Nanobody mutations against the kinase RdoA

The target is the Ser/Thr protein kinase RdoA from an unclassified Paenibacillus: MDRLLDECQYSWYAEDIAIQLYYLLYVFGEDSKSERKVQYELFIKHFEQGYTEDGRHMPEGWKDQLGLFLRLREIIVFVGMHQSWDLSQPDDWTRDFLRDSRMRITKGVSLIDEF

The starting nanobody, numbered sequentially along its chain, is: EVQLVESGGGLVQPGGSLRLSCAASDYTFSISVMGWYRQAPGKGREFVAAILTGGFTNYADSVKGRFTISRDNSKNTVYLQMNSLRAEDTAVYYCAAVVSSDDYYAYWGQGTQVTVSS

In silico complex, binder last:
Amino acid sequence: MDRLLDECQYSWYAEDIAIQLYYLLYVFGEDSKSERKVQYELFIKHFEQGYTEDGRHMPEGWKDQLGLFLRLREIIVFVGMHQSWDLSQPDDWTRDFLRDSRMRITKGVSLIDEF
Amino acid sequence: EVQLVESGGGLVQPGGSLRLSCAASDYTFSISVMGWYRQAPGKGREFVAAILTGGFTNYADSVKGRFTISRDNSKNTVYLQMNSLRAEDTAVYYCAAVVSSDDYYAYWGQGTQVTVSS
């Protein structure tokens, strides 16, 4: 019972972490692949330090879970923009963002898959 | 919908300082990431700085050591302290924010002009 509750809590935290990481890397991050890797590594280090501070350890497979949630979040954002935005005359940033998102979605990858 | 209002832009001499503010219009939303982009004439938008709810910060290399991002969670406000300003910092500065779990896209402000003239 306690282990099942821990798995549920971890899944909620992993999704929240992935949402923050999605916007940090995909929206706010540097365009350079090498700089995005550095941003990712710094974020993960700070998160692990905070998460393990109470004697907890990172669950097995947590990085794969982040990759999955990043891919899911990208699809959610992509669909949401097409549902809610007037995309007939997008600005350069929006056009490039959607083009890059479509490419990753089609390939079935996240930004962190090549790190 | 969340609206972001930037303020604090202006004209400043090289070596000077400015402090930008960005306030979210709705305090009932939990904002997970806030940050700043800038756009110089004839260039694309360039990342400047971001801050997560937990206090993690990230900076573009071009501003590290000169700019400091901070946030006041009680006011849903992010600040950008810009020191040692240079001509190449001249741009329209845009605030962006991500509301937890319900957003399709980061909310963007209207922008505030920063001009550093030698």

All structures and binding effects here are predictions from modelled interfaces, not measurements.

The first mutant changes the nanobody's CDR3 residue Ala97 to Pro and is predicted to be deleterious. The alanine only grazes target Phe28, and the mutant has no reliable docked position. Proline may disturb the strand leading into the loop, so the starting design remains the baseline.

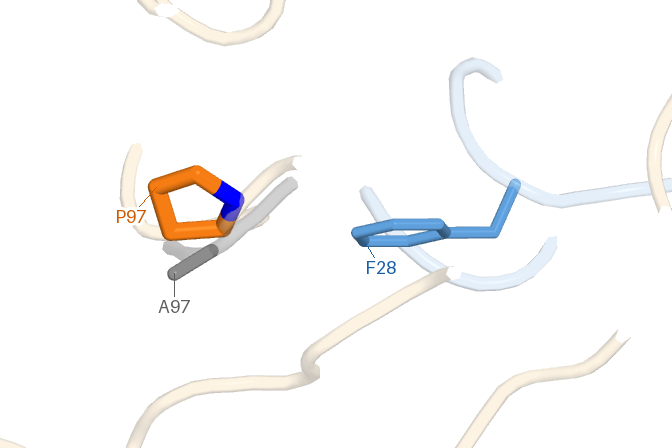
Ala97 to Pro overlaid on the baseline pose near target Phe28, with the old side chain gray, the new one orange and target residues blue. Dashes in these pictures mark polar contacts in a single prediction; the text follows the consensus of the predictions, so the two can differ.

Asn58 to Gly in CDR2, together with Asp103 to Tyr in CDR3, is also predicted to be deleterious. Asn58 lies against target Leu24 and hydrogen-bonds to target Gln39, while the Asp103 backbone bonds to target Tyr23. The mutant's placement is uncertain, and either mutation could be responsible.

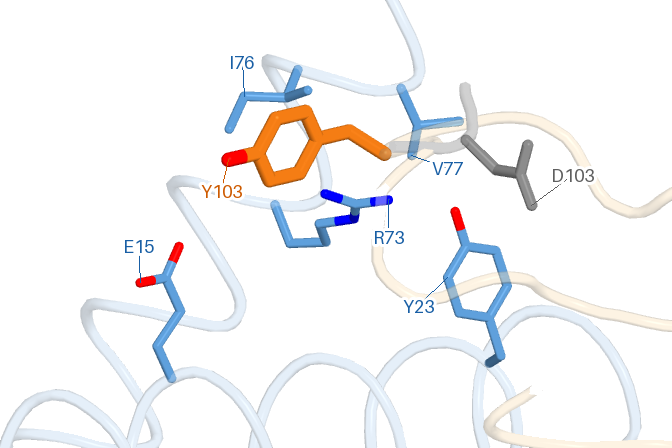
Asp103 to Tyr overlaid on the baseline pose, with target Tyr23, Arg73, Ile76 and Val77.

Pairing Ala50 to Ile with Leu52 to Tyr, both in CDR2, has a deleterious predicted effect. Ala50 rests on target Phe28, and Leu52 on target Gln20, Leu24 and Phe43. No dependable complex emerges, perhaps because the larger side chains crowd this patch.

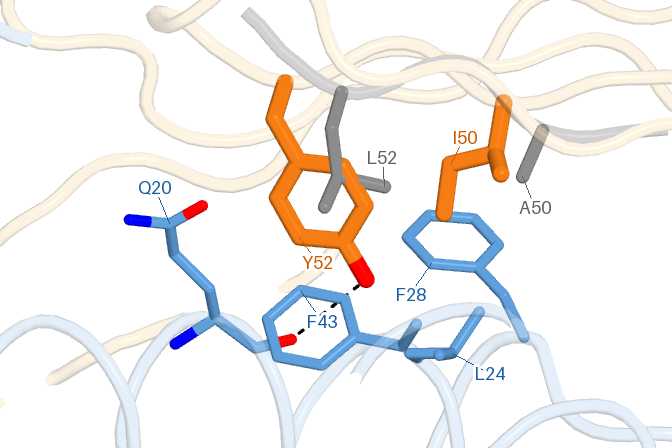
Ala50 to Ile and Leu52 to Tyr, with target Gln20, Leu24, Phe28 and Phe43.

Leu52 to Pro with Tyr105 to Gly is predicted to be deleterious. This removes both the CDR2 leucine and a CDR3 ring that lies against target Trp85 and Trp93. The docking becomes uncertain, and the two losses cannot be separated.

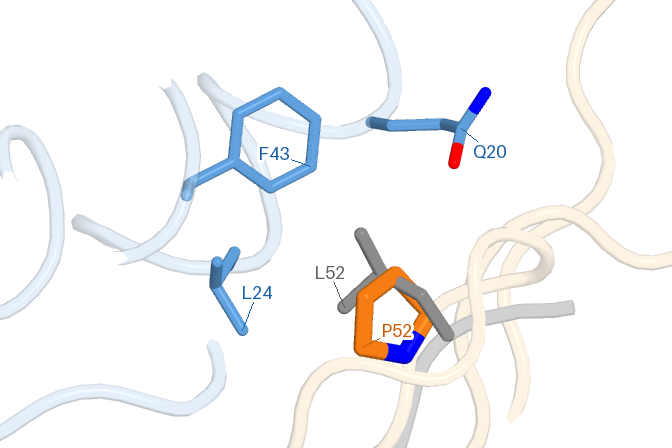
Leu52 to Pro, with target Gln20, Leu24 and Phe43.

For Tyr104 to Val in CDR3, the prediction is neutral. The tyrosine covers target Gly80, whereas valine just brushes target Tyr23 and Arg73. A backbone hydrogen bond to Arg73 passes from nanobody Ser101 to Asp102. The ring seems dispensable, but the baseline stays.

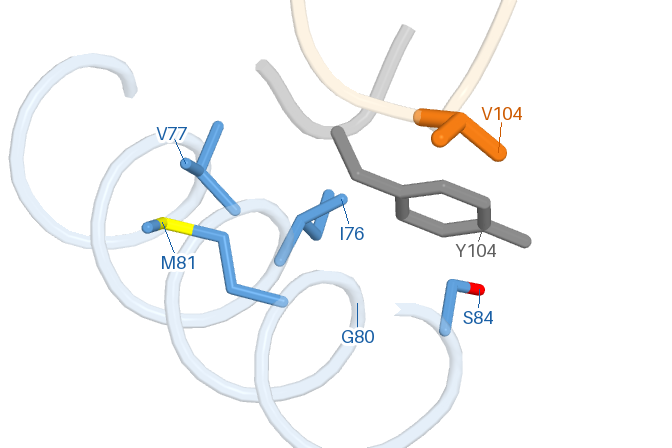
Tyr104 to Val, with target Ile76, Val77, Gly80, Met81 and Ser84.

Changing Phe56 to Val in CDR2 is predicted to be deleterious. The phenyl ring sits against target Leu24, Leu42, Phe43 and His46. Valine is probably too short to span this largely hydrophobic surface, and the mutant finds no convincing fit.

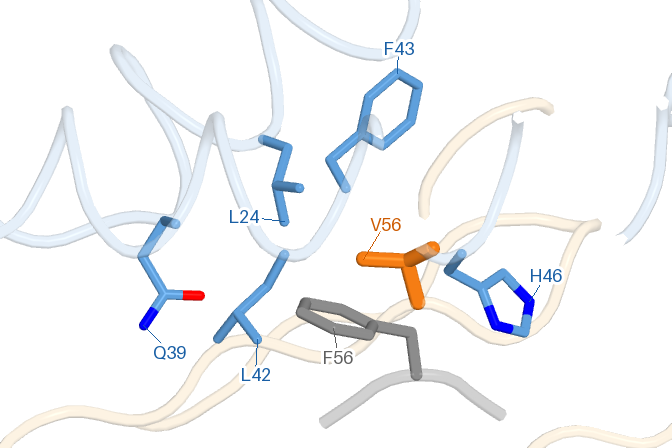
Phe56 to Val, with target Leu24, Leu42, Phe43 and His46.

Asn58 to Glu comes out as deleterious in the prediction. With no trustworthy model of the complex, the fate of the contacts with target Leu24 and Gln39 is unknown. A negative charge may be unwelcome near the target's Glu30 and Glu35.

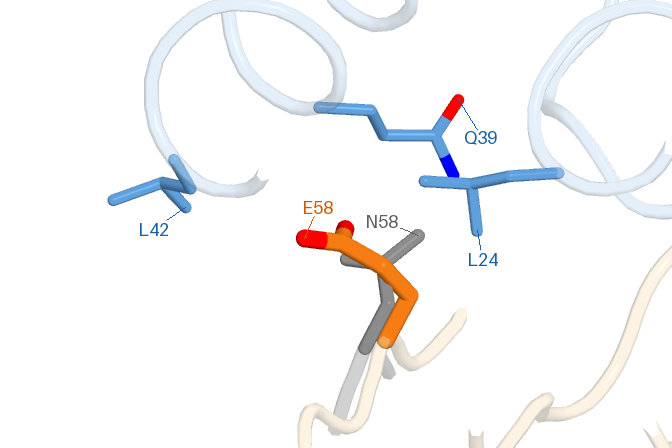
Asn58 to Glu, with target Leu24, Gln39 and Leu42.

Ala50 to Leu, on its own, is predicted to be deleterious. The alanine's methyl group already meets target Phe28, and the leucine mutant cannot be placed with confidence. As with isoleucine, there may simply be no room.

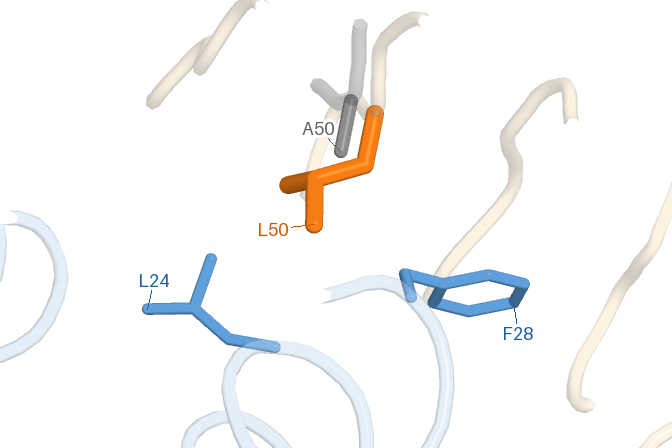
Ala50 to Leu, with target Leu24 and Phe28.

Asp102 to Glu in CDR3 is expected to be neutral and is not kept. Neither acid makes lasting contact with the target. Nanobody Ser101 loses its backbone bond to target Arg73, apparently at little cost.

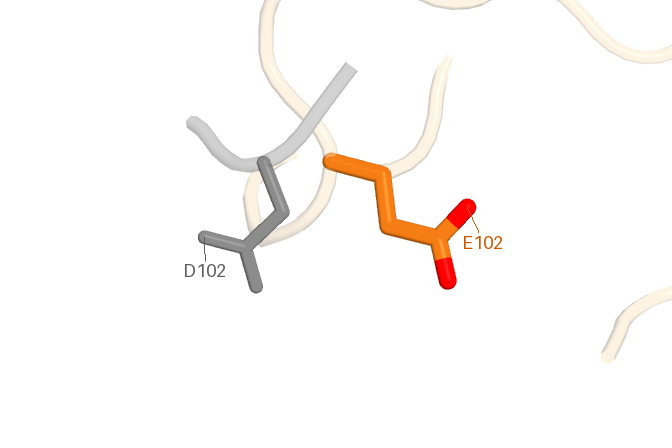
Asp102 to Glu, with no target residue close enough to draw.

The predicted effect of Asn58 to Arg is neutral, leaving the baseline unchanged. Arginine trades the hydrogen bond to target Gln39 for one to the Leu24 backbone, still touches both residues, and reaches Gly29. Meanwhile nanobody Phe47 leaves target Gly29 and Ala50 leaves target Phe28, so gains and losses may cancel.

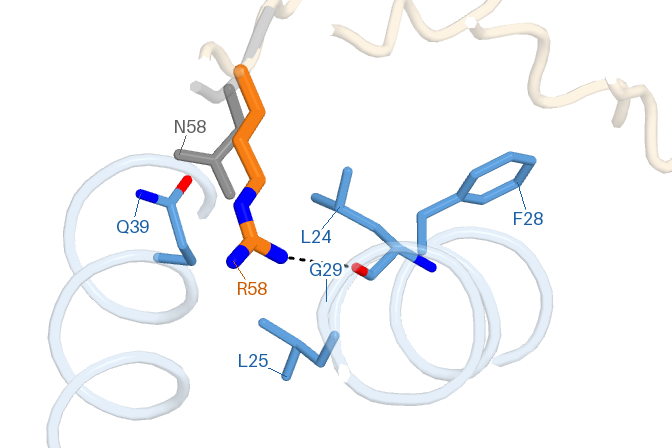
Asn58 to Arg, with target Leu24, Phe28, Gly29 and Gln39.

Asp103 to Glu is predicted to be neutral and is set aside. Aspartate bonds to target Tyr23 through its backbone, which glutamate could also do. The mutant's pose is unreliable, however, so that explanation is tentative.

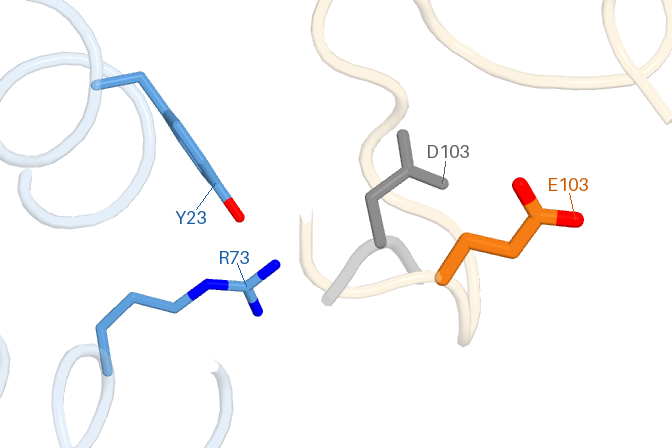
Asp103 to Glu, with target Tyr23 and Arg73.

Combining Gly35 to Lys in CDR1 with Ala50 to His is predicted to be deleterious. Both original residues are small and lie by target Phe28, which the glycine only skims. No clear binding arrangement emerges, consistent with crowding by either newcomer.

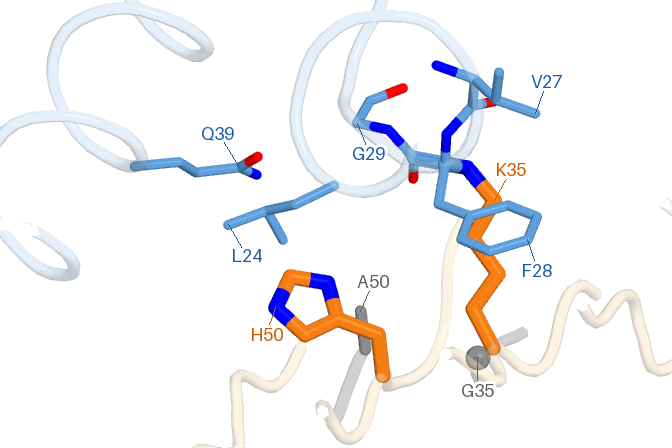
Gly35 to Lys and Ala50 to His, with target Leu24, Val27, Phe28 and Gly29.

Phe56 to Val with Tyr105 to His gives a deleterious prediction. The rings facing target Phe43 and Trp85 are both replaced, and the docking is doubtful. Since Val56 is unfavorable alone, this says little about His105.

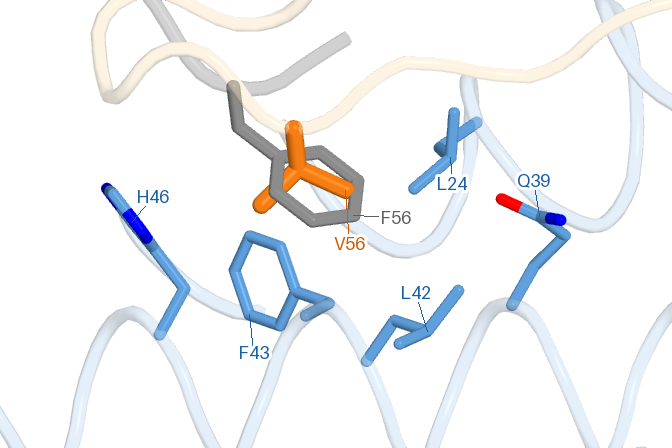
Phe56 to Val, with target Leu24, Leu42, Phe43 and His46.

Ala106 to Trp in CDR3 is predicted to be strongly beneficial and becomes the baseline. Alanine has no stable contact, but the indole nestles among target Tyr23, Val27, Met81, Trp85, Trp93 and Phe97. Filling this aromatic, hydrophobic pocket probably explains the gain. In the nanobody framework, Tyr37 shifts its packing from target Phe28 to Trp93, and Arg45 forms a salt bridge with target Asp91. Asn58 gains a bond to the target's Phe28 backbone, while Ser101 loses its bond to target Arg73.

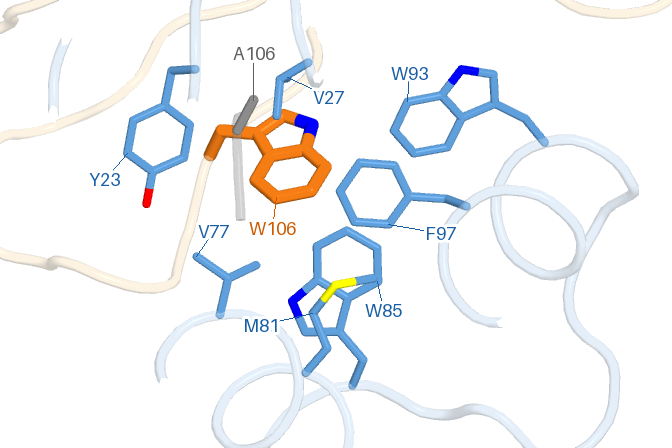
Ala106 to Trp, with target Tyr23, Val27, Met81, Trp85, Trp93 and Phe97.

On that background, Val98 to Arg in CDR3 is predicted to be beneficial and is carried forward. Arginine keeps valine's contacts with target Tyr23 and Phe28, though it brings a positive charge near target Arg73. Nanobody Phe47 now meets target Glu30, and Trp106 reaches target Val77. Better seating may outweigh the repulsion, but the contacts do not settle this.

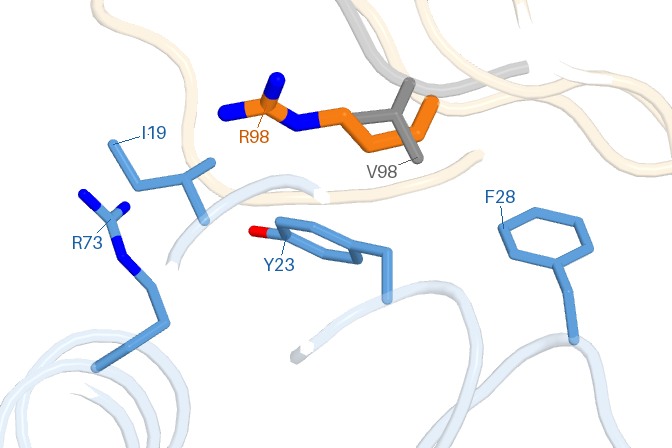
Val98 to Arg, with target Ile19, Tyr23, Phe28 and Arg73.

Leu52 to Tyr, now alone, is predicted to be deleterious. Leucine touches target Phe43 in this baseline, whereas tyrosine lies on target Leu24 and bonds to its backbone. Nanobody Asp103 gains a backbone bond to target Arg73, but Tyr105 loses target Trp85. The new bonds apparently fail to repay the altered packing.

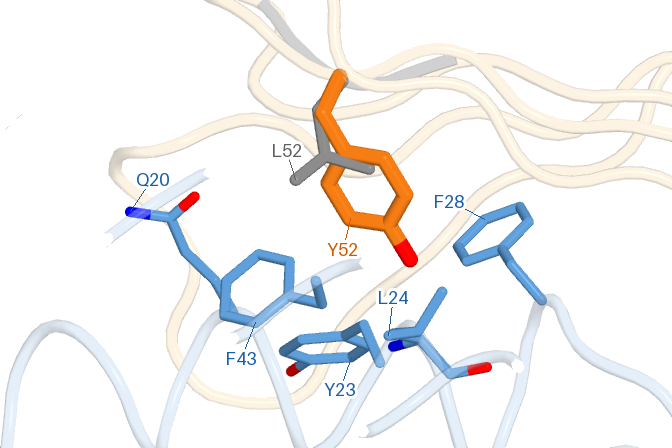
Leu52 to Tyr, with target Gln20, Leu24 and Phe43.

A deleterious effect is predicted for Arg98 to Ala with Tyr104 to Phe. Ala98 escapes the like charge and keeps target Tyr23 but loses Phe28, while Phe104 adds target Ile76 to the tyrosine's Val77 contact. Nanobody Val33 gains target Tyr23, and Ser101 bonds to target Arg73 again. However, the Glu30 and Val77 contacts that arrived with Arg98 vanish, as does Tyr105's hold on target Trp85. Losing arginine is a plausible cause, though it is not isolated.

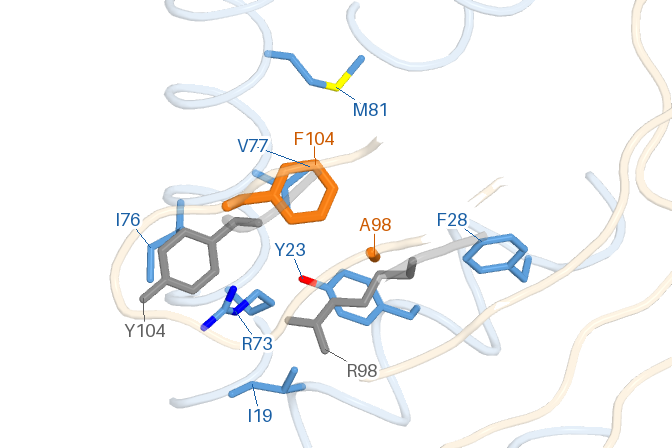
Arg98 to Ala and Tyr104 to Phe, with target Tyr23, Phe28, Arg73, Ile76 and Val77.

Tyr104 to Pro with Tyr105 to Thr is predicted to be beneficial, and both join the baseline. Pro104 keeps target Val77, adds Ile76 and makes a backbone hydrogen bond to Tyr23. Where Tyr105 touches target Ser84 and Trp85, threonine fits against Gly80, Met81 and Trp85, hydrogen-bonding to the last. Nanobody Arg98 gives up target Phe28 but bonds to Tyr23. Compact residues may let the loop lie closer to the helix, though the credit belongs to the pair.

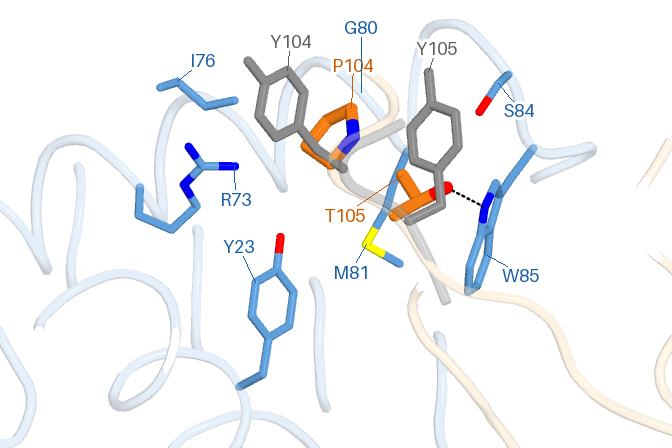
Tyr104 to Pro and Tyr105 to Thr, with target Tyr23, Ile76, Gly80, Met81 and Trp85.

Val33 to Ala in CDR1 with Gly55 to Glu in CDR2 has a beneficial predicted effect, and both are kept. Ala33 retains target Phe28 but loses Tyr23, and neither residue at 55 engages the target consistently. Nanobody Leu52 also loses target Phe43. The contacts do not explain this gain.

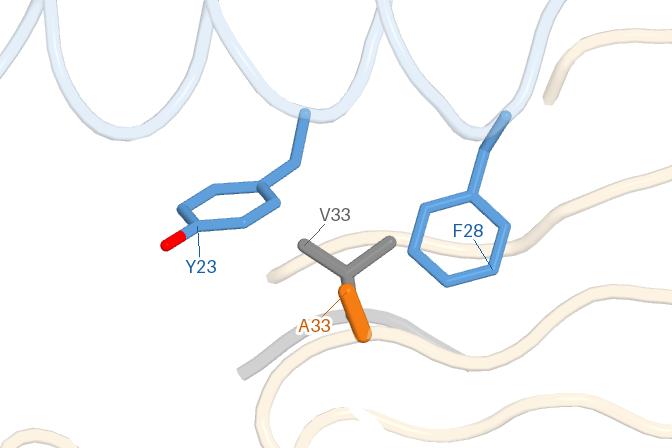
Val33 to Ala, with target Tyr23 and Phe28.

That mutant, carrying Ala33, Glu55, Arg98, Pro104, Thr105 and Trp106, is the best overall. It has a confidently modelled interface and is predicted to bind far better than the starting nanobody: EVQLVESGGGLVQPGGSLRLSCAASDYTFSISAMGWYRQAPGKGREFVAAILTGEFTNYADSVKGRFTISRDNSKNTVYLQMNSLRAEDTAVYYCAARVSSDDPTWYWGQGTQVTVSS

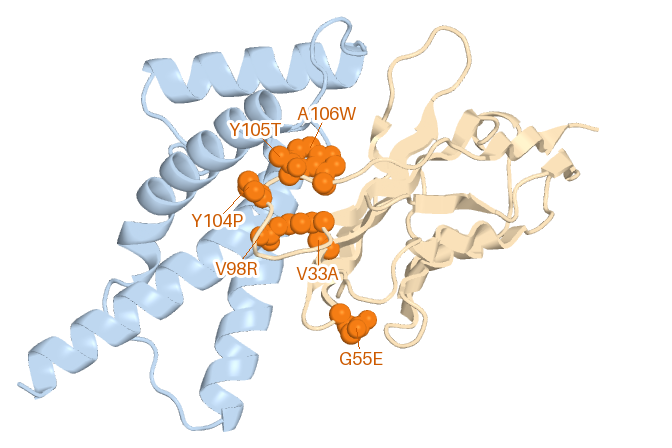
The final complex, with the target pale blue, the nanobody pale orange and the mutated side chains as orange spheres.

Above all, the predictions favor a large aromatic residue, here tryptophan, at nanobody position 106, filling the target pocket lined by Tyr23, Val27, Trp85, Trp93 and Phe97. Beside it they favor compact Pro104 and Thr105 as a pair, and Arg98 against target Tyr23. Target Phe28 is best accommodated by small residues at nanobody positions 33, 35 and 50, alongside Phe47. The patch around target Leu24 and Phe43 suits Phe56 and Leu52, with asparagine or arginine at 58. In the final model the framework contributes too: Tyr37 bonds to the target's Val27 backbone, and Arg45 and Lys64 pair with target Asp91 and Glu35.

The predictions argue against enlarging Ala50, shrinking Phe56, and placing tyrosine at 52, glutamate at 58 or proline at 97. Lengthening the acids at 102 or 103 brings no predicted gain.